An aspartate in a loop of the target, a pentapeptide repeat-containing protein from Actinomycetes, meets both chains of the starting antibody Fv at once. Every structure and outcome here comes from computational prediction, and none has been confirmed by experiment.

Target sequence: MSGSYFSEASAIQADFHGTDLFMADLSDADLRGAQFAQANLTGSDLTNALLADEDGTNAANFRGAVADATTKWPTDFDPAQAGVEDVTDSASEMANSTDE

Starting design: VH: EVQLVQSGAEVKKPGESLKISCKGSGYDFENFFIGWVRQMPGKGLEWMGIIDPYDSDTRYSPSFQGQVTISADKSISTAYLQWSSLKASDTAMYYCARASVFSKYNTFDIWGQGTMVTVSS VL: DIQMTQSPSTLSASVGDRVTITCRASQSINSYLAWYQQRPGKAPKLLIYKASTLRSGVPSRFSGSGSGTEFTLTISSLQPDDFATYYCQHYNYKTRRITFGQGTKVEIK

Predicted structure:
């Protein structure tokens, strides 16, 4: 799924558990109810994606997803609050640990 | 139907403990924060704290830190507000309300009906 | 922490009046402000979020405006069900702290 094009797609309740979505284009996609546990969202684009109904029901689940500073999110979305792990520092730490 | 249903009114004496509950239904409970709000008789709304039921990460208002315990059991879709030793000044209406876990403009879109707690000699 | 101050504290109005309530933040909060209505003996109800976005099912006579430090709630033509107390609320997403204004009571003249 790395580099996949999903722009404007309907992926309601899609199971992306553990999926590699590196640099995927999810912009403007309907992602309500989609499951992103352990998904790799580093470099992906979720600009304007629909993540929940207006009342917050049918929300996508980002708990345990990974992203980095290059991941693009919808306006007013807070990935840290939603349980997304920012692996920018972890990737740096992993690179440093391989010297040891 | 999305609902938060709170436990019934309580009449207690100073020094007694109390745990009141807030049960969510009709939605995925662990995908929303639960906040607690106090309203003293004839007064405005005071935010007490907020919990993420997924991992029990809890944030308290400075005014309530150490005064109450907020907890949740996501397996039964229930949040709790708890006192170890009630005071007469704890007499108030207590509301629970839910908020989205991912919005920067977080709001309480669904409220419980309230639990009246009366603490008197 | 950010302070939220509402004015007026109380206002008297008649059915059909245009009502305006102000909320001022002690520092800029961009548009991260909500408005709630609380009728006597009832739980609060969300009316407006993100300063100006009307919640689904809220009558169109309610509107919100403002950004930064000054915000208004307007009721274009007051109805009998609108006699209530109104609260503004800010959420600080960096700390997860919530602040309510002190409330504005709208009473029948």
């Amino acid at each position: 799924m790395s580099g996949s094009y999903f722009s404007e797609a309907s992926a309601i309740q899609a199971d992306f558990h553990g999926t590699d979505l590196f640099m995927a284009d999810l912009s403007d996609a309907d992602l309500r109810g989609a499951q992103f546990a352990q998904a790799n969202l580093t470099g992906s684009d979720l600009t304007n994606a629909l993540l929940a109904d207006e009342d917050g029901t049918n929300a996508a689940n980002f708990r345990g997803a990974v992203a980095d500073a290059t991941t693009k999110w919808p306006t007013d979305f807070d990935p840290a609050q939603a349980g997304v792990e920012d692996v920018t520092d972890s990737a740096s730490e992993m690179a440093n640990s391989t010297d040891e | 139907e999305v609902q938060l249903v709170q436990s019934g009114a309580e009449v207690k004496k100073p020094g007694e403990s109390l745990k009141i509950s807030c049960k969510g239904s009709g939605y995925d409970f662990e995908n929303f924060f639960i906040g607690w709000v106090r309203q003293m008789p004839g007064k405005g709304l005071e935010w007490m704290g907020i919990i993420d039921p997924y991992d029990s990460d809890t944030r308290y208002s400075p005014s309530f830190q150490g005064q109450v315990t907020i907890s949740a059991d996501k397996s039964i879709s229930t949040a709790y507000l708890q006192w170890s030793s009630l005071k007469a000044s704890d007499t108030a209406m207590y509301y629970c309300a839910r908020a989205s876990v991912f919005s920067k403009y977080n709001t309480f879109d669904i409220w419980g009906q309230g639990t009246m707690v009366t603490v008197s000699s | 922490d950010i302070q939220m101050t509402q004015s007026p504290s109380t206002l008297s109005a008649s059915v059909g009046d245009r009502v305006t309530i102000t909320c001022r933040a002690s520092q800029s909060i961009n548009s991260y402000l909500a408005w709630y209505q609380q009728r006597p003996g009832k739980a609060p109800k969300l009316l407006i979020y993100k300063a100006s976005t009307l919640r689904s099912g809220v009558p169109s006579r309610f509107s919100g405006s403002g950004s930064g430090t000054e915000f208004t709630l307007t009721i274009s033509s007051l109805q009998p069900d609108d006699f209530a107390t109104y609260y503004c609320q800010h959420y600080n997403y960096k700390t997860r702290r919530i602040t309510f204004g002190q409330g504005t009571k709208v009473e029948i003249k």

H: and L: mark the antibody's heavy and light chains, each numbered sequentially, and unprefixed residues belong to the target. That aspartate, D76, touches H:K104, H:Y105, L:Y32 and L:K50. Nearby, Q81 meets H:F33, L:Y91 and the CDR-H3 backbone, while R63 forms a salt bridge with H:D52. The starting design serves as the current lead until a variant outscores it.

The first variant combines F to Y at position H:33 with K to I at position H:104, and it scores far below the current lead. H:F33 packs against Q81, while H:K104 lies along D76 and D78 and shares a backbone hydrogen bond with D76. Isoleucine removes a positive charge beside these acids, and tyrosine adds a hydroxyl. The variant has no reliable pose, and either substitution could be responsible.

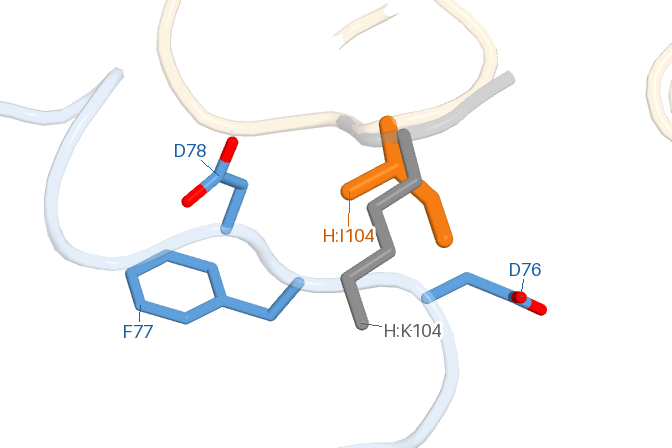
K to I at position H:104, overlaid on the earlier pose near D76, F77 and D78, with the old side chain gray, the new one orange and target residues blue. Here and below, any dashes link polar atoms that lie close in one sampled model; the description keeps to bonds found in a majority of the models.

With Y to R at position H:105, predicted affinity is much lower. The tyrosine rests against D76. Arginine might seem a natural partner for an aspartate, but no dependable pose emerges, suggesting that the ring's packing matters more here than an extra charge.

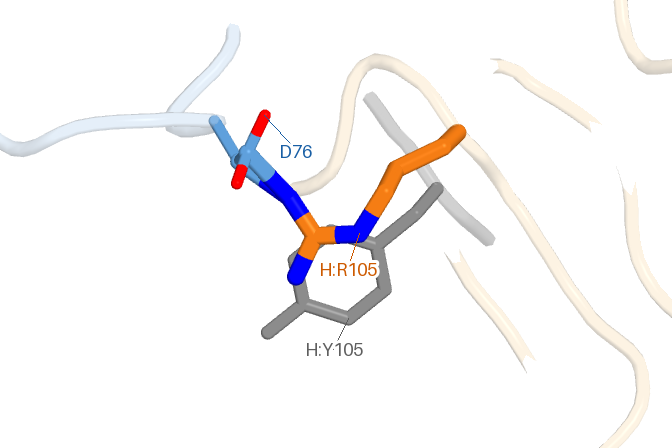
Y to R at position H:105, beside D76.

F to L at position H:33 underperforms badly in silico. Leucine keeps the hydrophobic character but gives up the flat face that lies against Q81. The model cannot place this variant confidently, so a need for that shape is only an inference.

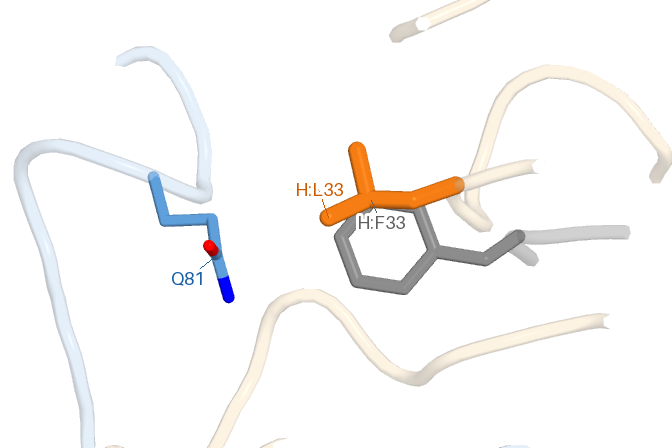
F to L at position H:33, beside Q81.

Pairing Y to M at position L:32 with R to A at position L:96 is predicted to diminish binding sharply. Methionine cannot reproduce the tyrosine's hydrogen bond to D76, whereas L:R96 only grazes Q81. The lost bond is a plausible cause, but the substitutions are not separated and the pose is uncertain.

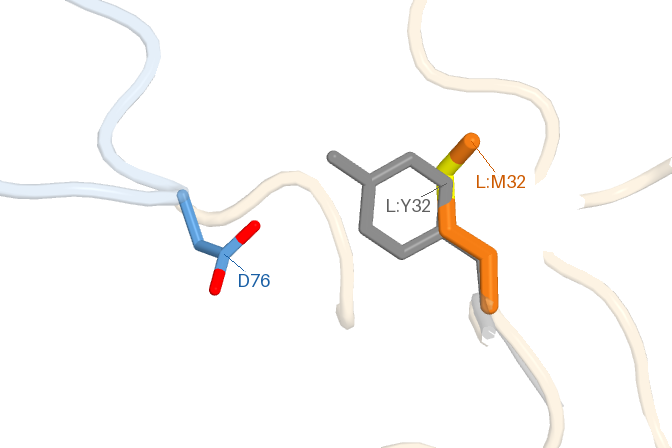
Y to M at position L:32, overlaid on the earlier pose near D76.

F to V at position H:33 lands far below the current lead, again without a trustworthy pose. Valine is shorter than leucine and even less likely to cover Q81. Together, the two results suggest that hydrophobicity alone is insufficient here.

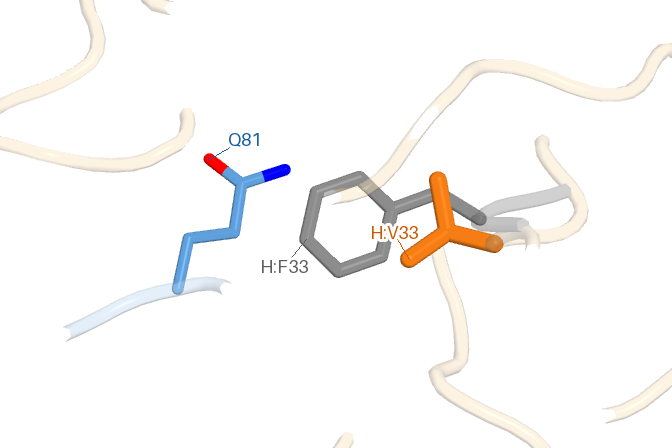
F to V at position H:33, next to Q81.

Predicted affinity drops steeply for K to Q at position H:104 together with Y to F at position L:91. Glutamine removes the charge near D76 and D78, and phenylalanine lacks the hydroxyl that L:Y91 offers Q81. With no settled pose, these two losses cannot be weighed against each other.

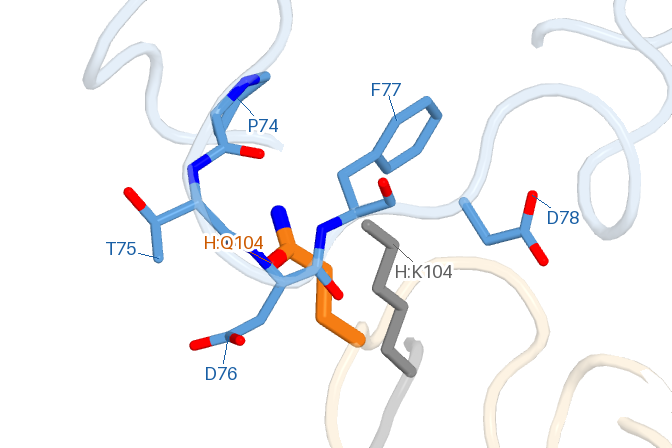
K to Q at position H:104, overlaid on the earlier pose near D76, F77 and D78.

Y to R at position L:32 underperforms by a wide margin in silico. Arginine could in principle replace the hydrogen bond to D76, yet no convincing complex forms. Perhaps the rigid tyrosine positions its donor in a way a flexible side chain cannot.

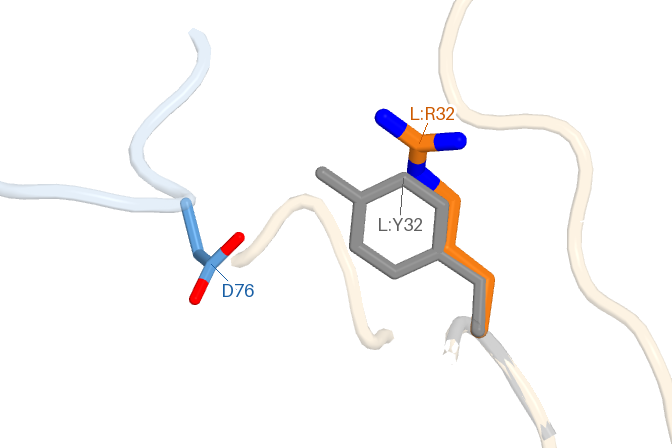
Y to R at position L:32, overlaid on the earlier pose near D76.

Combining F to Y at position H:32 with S to F at position H:103 is predicted to boost binding, and this variant becomes the current lead. H:32 goes from packing on G56 to hydrogen bonding with its backbone. H:F103 keeps the backbone bond to Q81 and adds packing on A52 and G56, small residues that leave room for a ring. H:Y105 also gains a bond to the E54 backbone. Either substitution, or both, may supply the benefit.

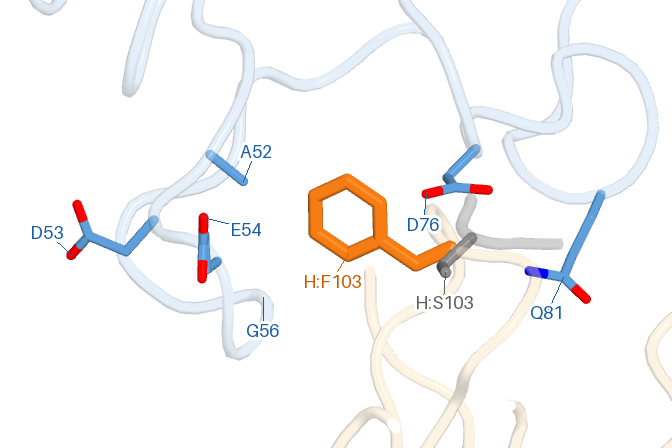
S to F at position H:103, with A52, E54, G56, D76 and Q81.

F to Y at position H:103 plus T to K at position L:53 scores above the current lead, and both are carried forward. The tyrosine retains the phenylalanine's contacts and extends its packing to E54 and D76. L:53 hardly reaches E54 before or after, although lysine may suit the acidic surroundings. The salt bridge from L:K50 to D76 also reappears. The credit cannot be divided.

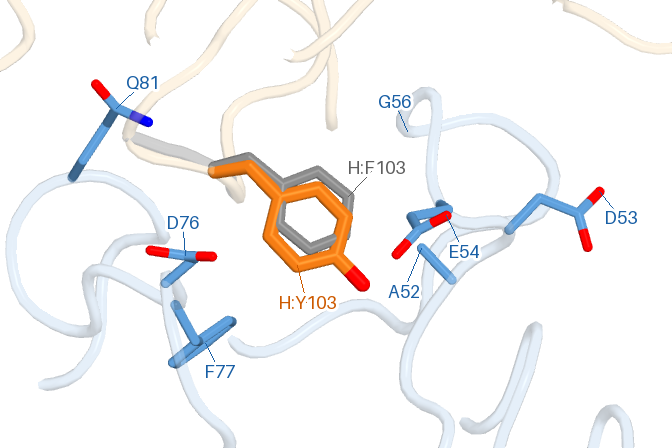
F to Y at position H:103, with A52, E54, G56, D76 and Q81.

Predicted affinity is lower for V to T at position H:101 with Y to F at position L:32. Threonine preserves the backbone bonds to Q81 and A82 but loses the valine's packing on A82. Without its hydroxyl, L:32 only brushes D76, and L:Y49 also loses its bond to E54. Each substitution is chemically modest, yet each removes a contact.

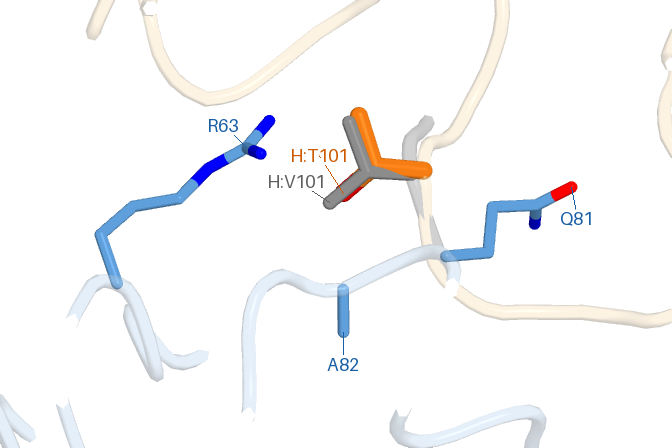
V to T at position H:101, with R63, Q81 and A82.

Y to E at position H:103 alongside T to H at position H:107 underperforms the current lead in silico. Histidine turns a marginal contact with D55 into packing and a hydrogen bond to its backbone. Glutamate, however, loses the ring's packing and brings negative charge to an acidic patch. Despite some gains elsewhere, the bonds from H:Y32 to G56, H:V101 to A82 and H:F102 to D78 disappear. Any benefit of histidine alone remains unknown.

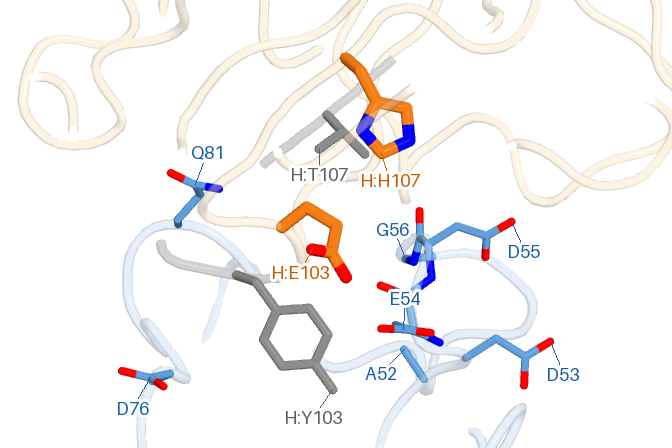
Y to E at position H:103 and T to H at position H:107, with A52, E54, D55, G56 and D76.

Y to N at position L:91 is predicted to diminish binding. Tyrosine both packs on Q81 and hydrogen bonds to it, while asparagine, probably too short, makes no lasting target contact. H:V101 and H:N106 pick up contacts with Q81, but the backbone bonds from H:V101 to A82 and H:Y103 to Q81 are lost.

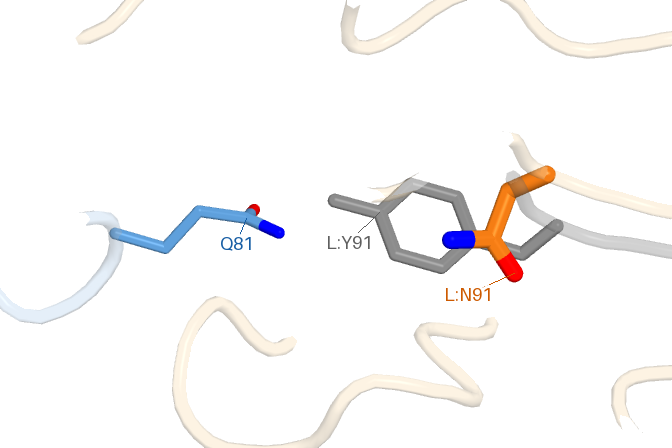
Y to N at position L:91, beside Q81.

Y to K at position H:103 scores below the current lead. The backbone bond to Q81 survives, but packing on A52, E54, G56 and D76 does not, and neighboring H:S100 and H:F102 lose some packing too. Since both charges fare poorly here, the ring's broad surface is probably what counts.

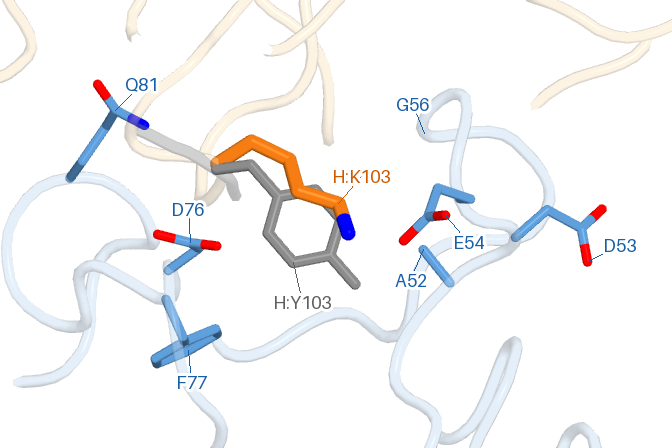
Y to K at position H:103, with A52, E54, G56, D76 and Q81.

F to L at position H:102 outperforms the current lead in silico and replaces it. Leucine keeps the backbone bond to D78 and the hydrophobic contacts with L51, A59, F62 and F77, while giving up A52, A60 and A82. H:V101 gains packing on R63, but H:Y103 loses it on A52, E54 and G56. Leucine may fit the pocket more comfortably, though the contacts alone do not explain the gain.

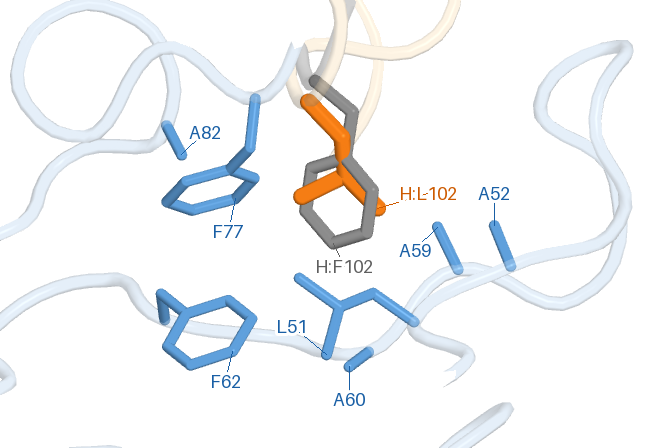
F to L at position H:102, among L51, A59, F62 and F77.

With D to F at position H:109, predicted affinity is higher, and this variant becomes the current lead. A hydrogen bond to T57 gives way to packing on E54 and D55, and removing a negative charge near those acids plausibly helps. H:R98 now bonds to T57 and the D55 backbone, and H:Y32 packs on A59, while the contacts from H:D28 to N61 and H:V101 to R63 lapse.

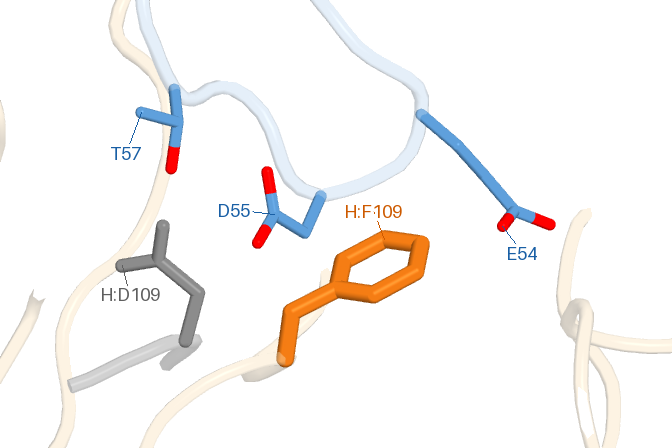
D to F at position H:109, with E54, D55 and T57.

K to D at position H:104 is predicted to diminish binding. The backbone bond and packing with D76 persist, but like charges now sit close together. Packing on D78 is lost, as is the bond from L:Y32 to D76. Repulsion is a likely contributor, and every variant that removes this lysine scores lower.

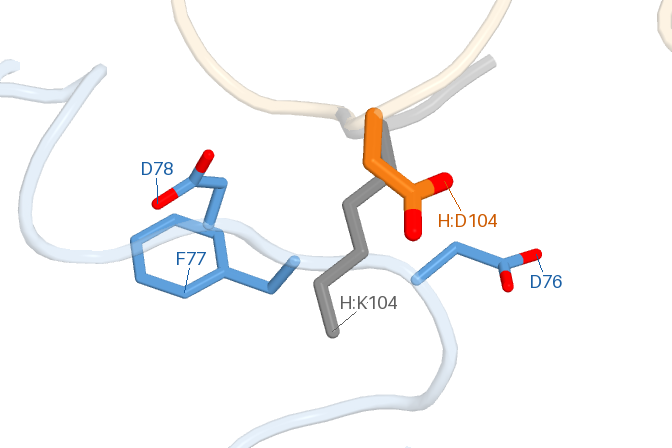
K to D at position H:104, with D76, F77 and D78.

The best design overall carries H:Y32, H:L102, H:Y103, H:F109 and L:K53. It scores far above the starting design and has a confidently predicted interface.

Final design: VH: EVQLVQSGAEVKKPGESLKISCKGSGYDFENYFIGWVRQMPGKGLEWMGIIDPYDSDTRYSPSFQGQVTISADKSISTAYLQWSSLKASDTAMYYCARASVLYKYNTFFIWGQGTMVTVSS VL: DIQMTQSPSTLSASVGDRVTITCRASQSINSYLAWYQQRPGKAPKLLIYKASKLRSGVPSRFSGSGSGTEFTLTISSLQPDDFATYYCQHYNYKTRRITFGQGTKVEIK

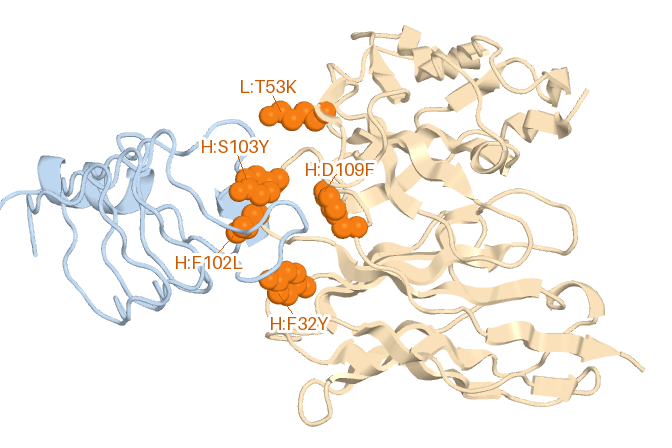
The final complex, with the target pale blue, the binder pale orange and side chains that differ from the start as orange spheres.

For this target, the predictions favor a CDR-H3 that hydrogen bonds through its backbone to D76, D78, Q81 and A82. They prefer leucine to phenylalanine at H:102, against L51, A59, F62 and F77, and an aromatic ring at H:103 and H:109. Around D76, they favor lysine at H:104 and tyrosines at H:105 and L:32, and around Q81, phenylalanine at H:33 and tyrosine at L:91. H:Y32 bonding to the target backbone, H:V101 packing on A82 and the salt bridges from H:D52 and L:K50 complete the modelled interface, though none is tested alone.

The predictions argue against acidic side chains near E54, D55 and D76, and against smaller replacements for the rings around Q81. They also discourage trading a well-placed tyrosine for lysine or arginine simply because the target surface is acidic.